The target is RNA polymerase-associated protein CTR9-like, from Bilateria, possibly a single domain of it.

Target sequence: MAAGSIEIPLRDTDEVIELDLDQLPEGDEVLSILRQEVAPLHIWVTLALEYYKSNYVEDFVKILDASRTDAGLDYPNFERDQMRALDTLAAFYVQKAHKEKNKDKKRELFTQATLLYTTADKIIMYDQLKLISFSIITVISAHKFGFSFLETL

Starting nanobody, numbered sequentially along the chain: QVQLVESGGGLVQAGGSLRLSCAASGRINSKYLMGWFRQAPGKEREFVAAIPMSSNIKYYADSVKGRFTISRDNAKNTVYLQMNSLKPEDTAVYYCAASEGNIRALLSGPYAYWGQGTQVTVSS

Backbone model:
């Protein structure tokens, strides 16, 4: 059997979509499905990370960025997945900024990361049950624009 | 314009396996999905599995996920349904279907092409 798969439930039916992790489809096709089915946010995050692991970096960014507005949030503790999505995307921009040689582009990347972490910090203020993202955000906020890459990526 | 021919049905004991094939002839292009429906006596036809011709996105009814695997060979314009861990309630006529568009177009049914069906019987 394949090494693994991710399932996306179809809205309003008993059917599921199965995506093979060793043969990921085009990111735009997956994004269209995620939007049409209003897939739960945790599925968006899991899929984006699989695209990143497979070196489809543009698809990773596209999926995570779209998840901020289009993902389904009708489940308990979705705020933790919101923080995970924002932290993951921000960490990616920090990593990219560290590799960027153009000073203007480097500053833009750090600014994008800061905005994402600021958004995640606001979510932590409303979620008092778990603080994993809180500890990561606190360390990064203390370092201002000198972000380090999150080890979970 | 599109013709579908199923094969591979038969009689098998519960817990056994069968592999269905559906060969398409005519003008199948990248905008089509191909898949399988089944109909047991006295019941409505129900969706089983589908795969687009252009991607490896696989669709399954919840009742068969983990037991059935759909696959495709684009060189032969053929889809396969590997049925494992068969149960008596899987007994049905299995129909191959093809439709342009997305999975919801296939599920709604009015413009799908259909094969003749192949009987699958699972004995206890």
């Amino acid at each position: 059997m394949a090494a693994g798969s991710i399932e996306i439930p179809l809205r309003d039916t008993d059917e599921v979509i199965e995506l093979d992790l060793d043969q990921l489809p085009e990111g735009d096709e997956v994004l269209s499905i995620l939007r049409q089915e209003v897939a739960p946010l945790h599925i968006w995050v899991t899929l984006a990370l699989e695209y990143y692991k497979s070196n489809y970096v543009e698809d990773f960014v596209k999926i995570l960025d779209a998840s901020r507005t289009d993902a389904g949030l009708d489940y308990p503790n979705f705020e933790r997945d919101q923080m995970r999505a924002l932290d993951t995307l921000a960490a990616f921009y920090v990593q990219k900024a560290h590799k960027e040689k153009n000073k203007d582009k480097k500053r833009e990347l750090f600014t994008q990361a800061t905005l994402l972490y600021t958004t995640a910090d606001k979510i932590i203020m409303y979620d008092q049950l778990k603080l994993i993202s809180f500890s990561i955000i606190t360390v990064i906020s203390a370092h201002k624009f000198g972000f380090s890459f999150l080890e979970t990526l | 314009q599109v013709q579908l021919v199923e094969s591979g049905g038969g009689l098998v004991q519960a817990g056994g396996s069968l592999r269905l094939s559906c060969a398409a002839s005519g003008r199948i292009n990248s905008k089509y999905l191909m898949g399988w429906f089944r109909q047991a006596p006295g019941k409505e036809r129900e969706f089983v599995a589908a795969i687009p011709m252009s991607s490896n996105i696989k669709y399954y009814a919840d009742s068969v996920k983990g037991r059935f695997t759909i696959s495709r060979d684009n060189a032969k314009n053929t889809v396969y349904l590997q049925m494992n861990s068969l149960k008596p309630e899987d007994t049905a006529v299995y129909y191959c279907a093809a439709s342009e568009g997305n999975i919801r177009a296939l599920l709604s049914g009015p413009y799908a092409y259909w094969g003749q069906g192949t009987q699958v019987t699972v004995s206890s």

All structures and outcomes here are computed predictions, not laboratory measurements.

Does the binder attach better after Asn56→Asp + Arg104→Gly, in CDR2 and CDR3?

Prediction: No, it attaches less well. In the baseline, the best design so far, Asn56 hydrogen-bonds to target Gln23. Arg104 hydrogen-bonds to the backbone of target Arg11 and forms a salt bridge with Glu37. Glycine can do neither job, but the variant has no reliable bound structure, and either mutation could be responsible.

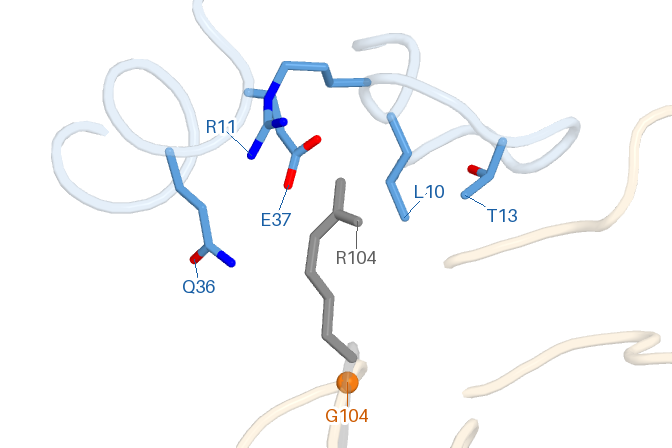
Arg104→Gly overlaid on the baseline pose near target Arg11 and Glu37, with the old side chain gray, the new residue orange and the target blue. Dashes in these pictures mark polar contacts in a single prediction; a bond that most other predictions lack is treated as absent in the text.

If the baseline acquires Ser54→Ala + Arg104→Gln, which way does binding move?

Prediction: Downward, most likely. Ser54, in CDR2, only grazes target Glu29. Glutamine at 104 can still hydrogen-bond but has no charge to offer target Glu37. That is a plausible cause, though the mutations are not separated and the binder's placement is uncertain.

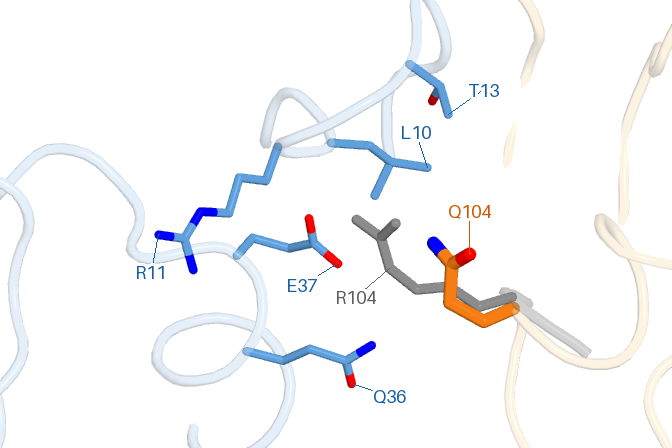
Arg104→Gln near target Arg11 and Glu37.

Does Lys58→Tyr, in CDR2, weaken binding?

Prediction: No, it strengthens it. Position 58 keeps its backbone hydrogen bond with Glu18, on a target strand, and trades a salt bridge to Asp20 for packing against Glu18. That packing may compensate, even though binder Tyr59 loses touch with target Leu10. Tyr58 enters the baseline.

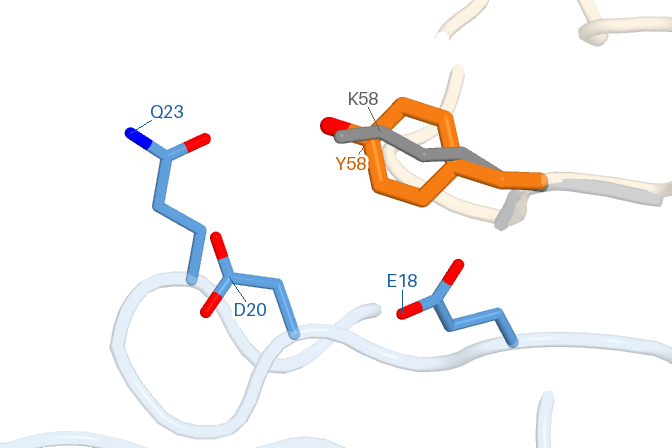
Lys58→Tyr beside target Glu18 and Asp20.

How does binding shift with Asn102→His, in CDR3?

Prediction: It probably does not shift. Asn102 merely brushes target Gln36, and histidine makes no lasting contact, so little seems to be at stake. The baseline keeps Asn102.

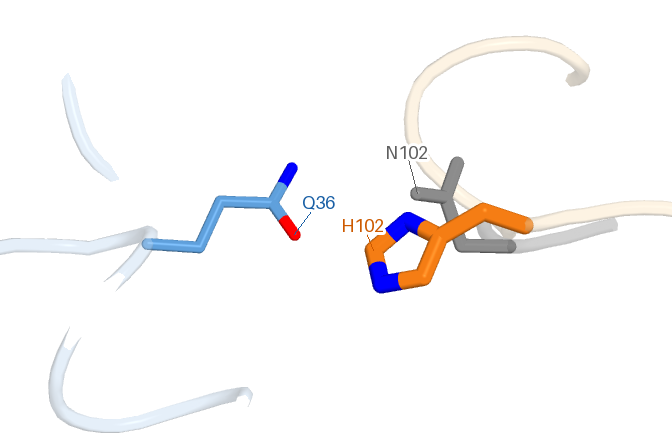
Asn102→His near target Gln36.

Is attachment better after Asn56→Asp alone?

Prediction: No, it is far weaker, with no dependable pose. Aspartate resembles asparagine in shape but lacks the amide that can donate a hydrogen bond to target Gln23. It also brings negative charge toward an acidic surface. Either difference could explain the drop.

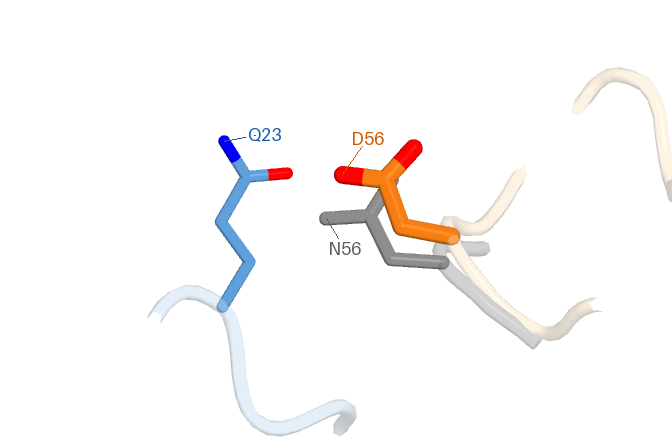
Asn56→Asp beside target Gln23.

Suppose the baseline gains Tyr58→Phe + Arg104→Asn: where does binding go?

Prediction: Sharply downward, and the pose is unresolved. Phenylalanine removes the hydroxyl from the ring that lies against target Glu18. Asparagine ends Arg104's close approach to the like-charged target Arg11, but cannot keep the salt bridge to Glu37. The blame cannot be divided between them.

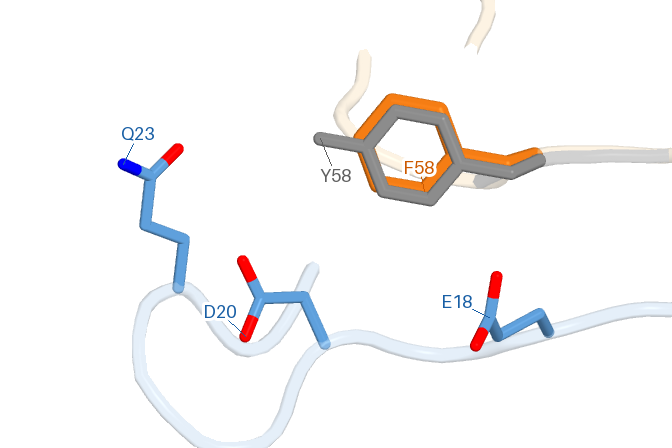
Tyr58→Phe beside target Glu18 and Asp20.

Does Tyr58→His weaken binding?

Prediction: Yes, it does. Histidine may offer neither tyrosine's broad face against target Glu18 nor lysine's reach and steady charge for Asp20. Without a trustworthy pose, this remains an inference.

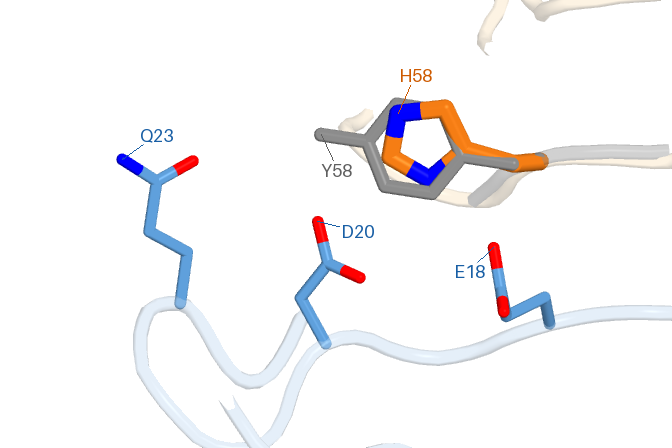
Tyr58→His beside target Glu18 and Asp20.

What happens to binding with Met34→Val + Tyr59→Leu, in CDR1 and CDR2?

Prediction: It probably strengthens. Tyr59 touches target Ile17, whereas leucine reaches Leu10 as well, suggesting a better fit to this hydrophobic patch. The gain comes despite lost hydrogen bonds from binder Asp62 and Arg104 to the backbones of target Asp14 and Arg11, respectively. Position 34 makes no steady target contact with either residue, but could act indirectly. Both mutations enter the baseline.

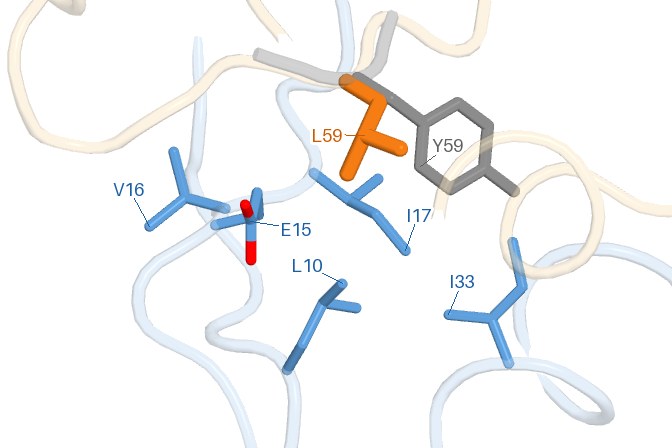
Tyr59→Leu near target Leu10 and Ile17.

Does the binder hold on better after Ser55→Met + Leu107→Gly, in CDR2 and CDR3?

Prediction: No, it holds far less well, and no clear pose emerges. Methionine lacks the hydroxyl with which serine can hydrogen-bond to target Glu29, and glycine removes the side chain resting against target Glu15. Either loss may matter.

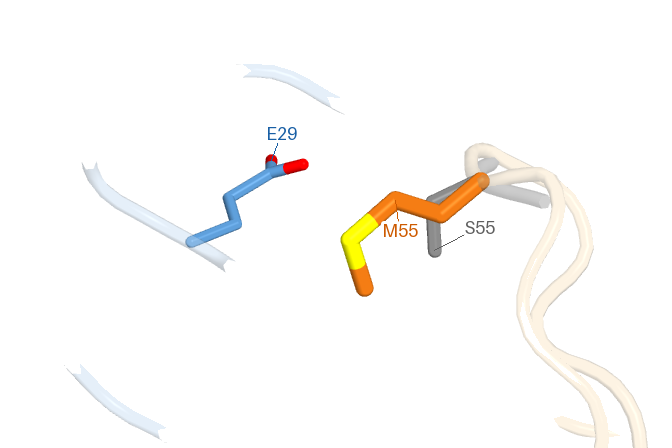
Ser55→Met beside target Glu29.

Given Ile57→Val, in CDR2, which direction does binding take?

Prediction: Probably neither; it stays flat. Valine is one carbon smaller but nestles against the same target residues, Leu19, Pro25, Glu29 and Ile33. This largely hydrophobic site seems to accept either branched side chain. The baseline keeps Ile57.

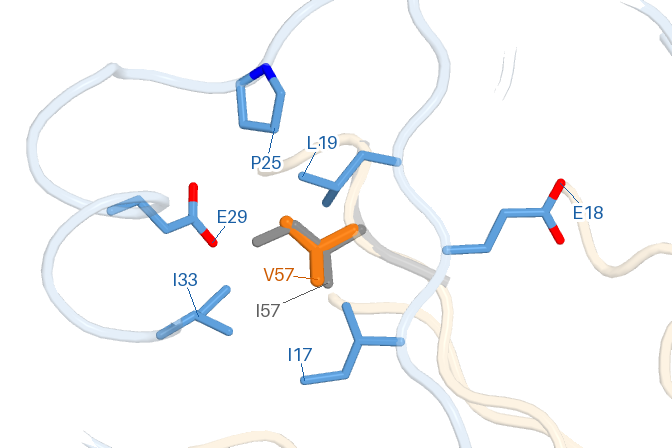
Ile57→Val among target Leu19, Pro25, Glu29 and Ile33.

Is binding weakened by Ile57→Val + Tyr58→Lys?

Prediction: No, it is strengthened. Val57 preserves isoleucine's contacts, while Lys58 keeps the backbone bond to target Glu18 and recovers the salt bridge to Asp20. Binder Leu59 now also touches target Glu15. Since valine alone is neutral, lysine or the pairing probably supplies the gain. Tyrosine beats lysine in the starting design, so the preference at 58 appears to depend on the surrounding residues. Both mutations are carried forward.

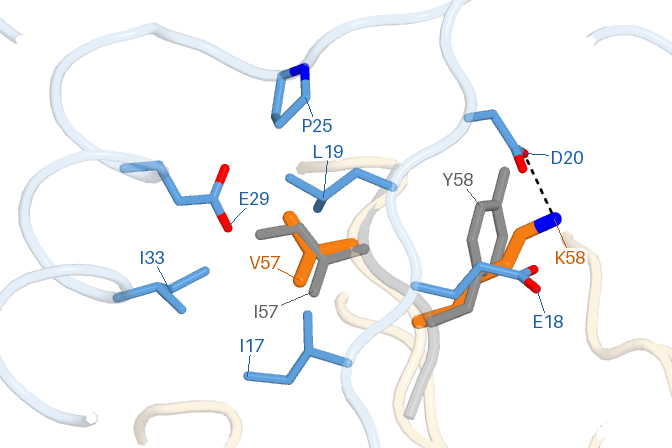
Ile57→Val + Tyr58→Lys near target Leu19, Asp20 and Ile33.

How does binding respond to Leu59→Arg + Asn102→Ile?

Prediction: It likely weakens a great deal, leaving no credible pose. Leu59 lies against target Leu10, Glu15 and Ile17, a mostly hydrophobic setting that may not suit a long, charged arginine. Asn102 has no steady contact here, so position 59 is the stronger suspect, though Ile102 is not tested alone.

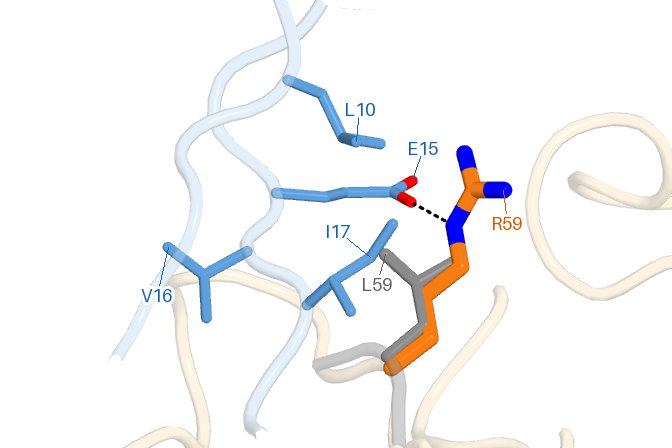
Leu59→Arg near target Leu10, Glu15 and Ile17.

Does attachment improve after Val57→Ile + Leu59→Tyr?

Prediction: No, it is far poorer. Ile57 keeps valine's contacts, while Tyr59 touches target Leu10 and Ile17 but not Glu15. Binder Leu107 also loses Glu15, and Arg104 loses a salt bridge it has with target Asp12 in the baseline. The backbone bonds to target Asp14 and Arg11 return, and binder Ile103 meets Leu10, yet these do not compensate. The earlier tie at 57 points tentatively to tyrosine's bulk as the problem.

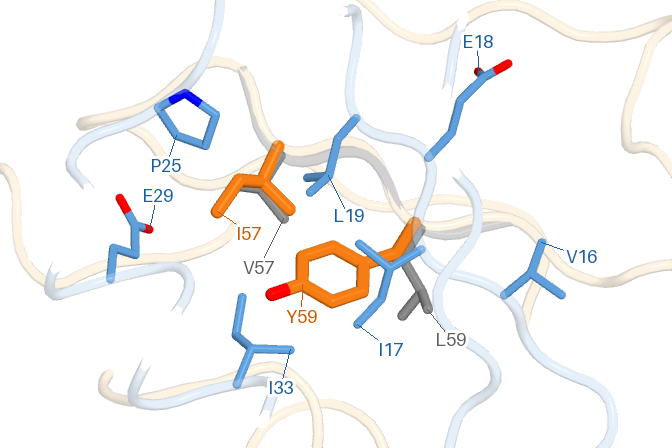
Val57→Ile + Leu59→Tyr near target Ile17, Leu19 and Ile33.

If Leu106→Met is introduced in CDR3, which way does binding go?

Prediction: Upward, most likely. Neither residue makes steady contact with the target, so the contacts do not explain the gain. Met106 joins the baseline.

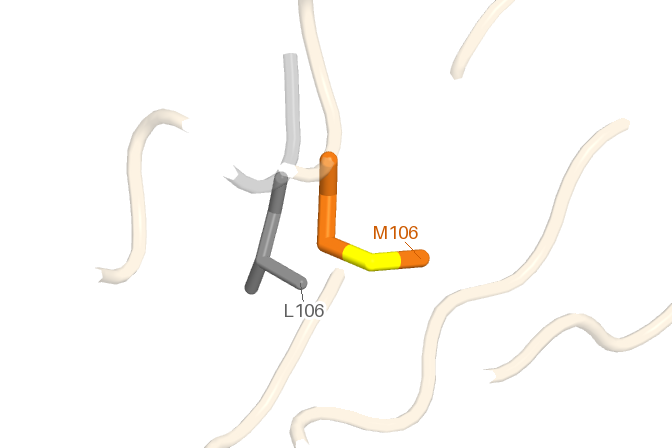
Leu106→Met, with no target residue close enough to draw.

Does Ser55→Gln + Arg104→Met weaken binding?

Prediction: Yes, greatly, and the binder has no settled position. Glutamine may be too long to reproduce serine's hydrogen bond to target Glu29. Methionine might imitate Arg104's packing against target Leu10, but not its salt bridges to Asp12 and Glu37. The effects are not separated.

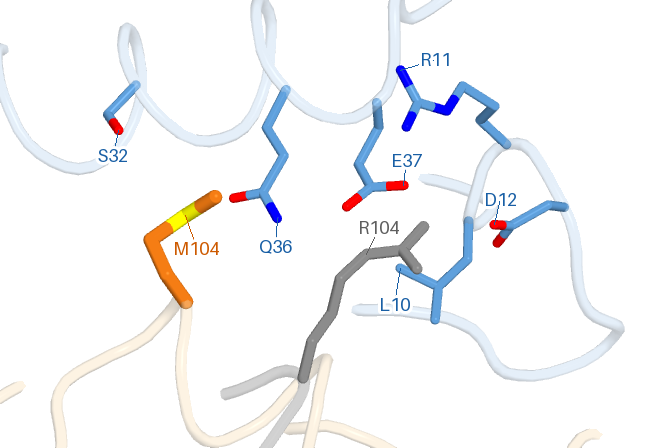
Arg104→Met overlaid on the baseline pose near target Leu10, Asp12 and Glu37.

How does binding change with Leu59→Thr + Leu107→Thr?

Prediction: It likely weakens severely. Thr107 still touches target Glu15, but the shorter, more polar Thr59 loses Leu10 and Glu15 and only skims Val16 and Ile17. Binder Phe47, Asn56 and Val57 lose target Glu15, Gln23 and Glu29, respectively. New contacts, including binder Val57 with target Ile17 and binder Ile103 with target Ile33, do not make up for this. An underfilled patch at 59 is plausible, though Thr107 may contribute.

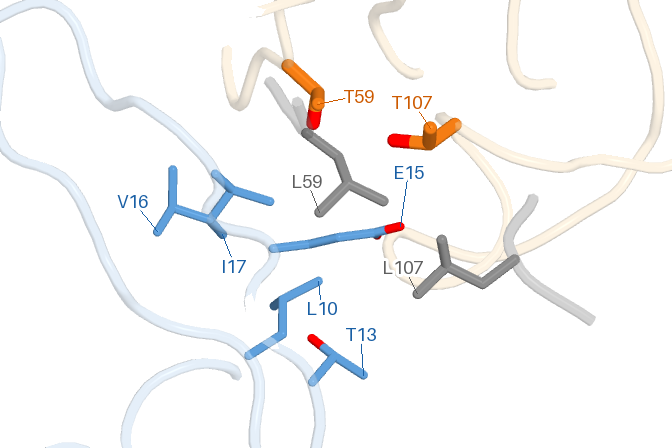
Leu59→Thr + Leu107→Thr near target Leu10, Glu15 and Ile17.

Does the binder attach better after Arg104→Leu?

Prediction: No, it attaches less well. Leucine keeps contact with target Leu10 and adds Ile17 and Gln36, but gives up the salt bridges to Asp12 and Glu37. Binder Val57 also loses target Ile33. This single mutation suggests that extra packing cannot replace arginine's charge.

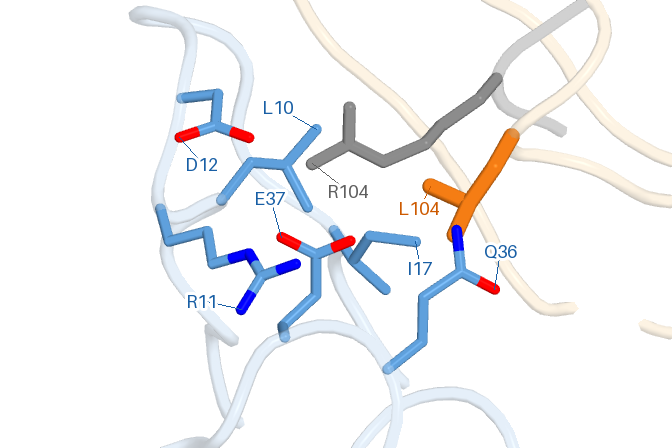
Arg104→Leu near target Leu10, Asp12, Ile17 and Glu37.

The best design overall carries Met34→Val + Ile57→Val + Tyr59→Leu + Leu106→Met, with Lys58 restored. It is predicted to bind far better than the start, with moderate confidence in the modelled interface.

Final sequence: QVQLVESGGGLVQAGGSLRLSCAASGRINSKYLVGWFRQAPGKEREFVAAIPMSSNVKLYADSVKGRFTISRDNAKNTVYLQMNSLKPEDTAVYYCAASEGNIRAMLSGPYAYWGQGTQVTVSS

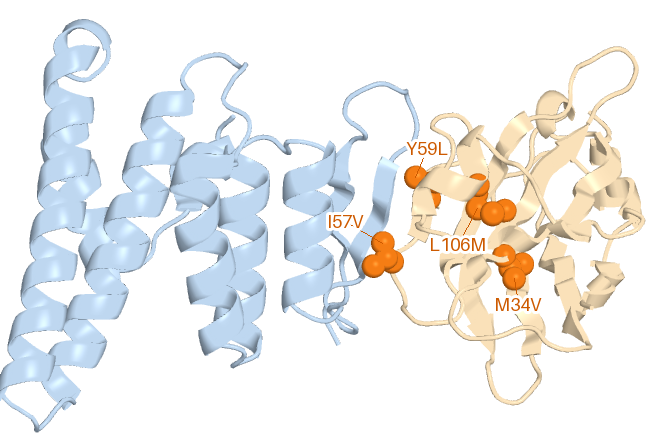
The final complex, with the target pale blue, the binder pale orange and side chains that differ from the start shown as orange spheres.

The predictions favor a binder that pairs with the target's strand, through backbone hydrogen bonds from position 58 to target Glu18 and from framework Tyr60 to target Val16. Beside these, they favor valine or isoleucine at 57, against target Leu19, Pro25 and Ile33, and leucine at 59, against target Leu10 and Ile17.

Positive side chains appear to suit the surrounding acidic residues: Arg104 for target Asp12 and Glu37, and Lys58 for target Asp20, although tyrosine at 58 is preferred in the starting background. Ser55 and Asn56 provide small, neutral hydrogen-bonding partners for target Glu29 and Gln23, and Leu107 covers target Glu15. Framework Phe47, Asp62 and Lys65 meet target Glu15, Asp14 and Glu7, respectively, but are never varied. Val34 and Met106 are retained without a direct contact to explain them.

The predictions disfavor aspartate at 56, histidine at 58 and loss of arginine at 104. On evidence from paired mutations only, they also argue against larger residues at 55, against arginine, threonine or a return to tyrosine at 59, and against shrinking Leu107.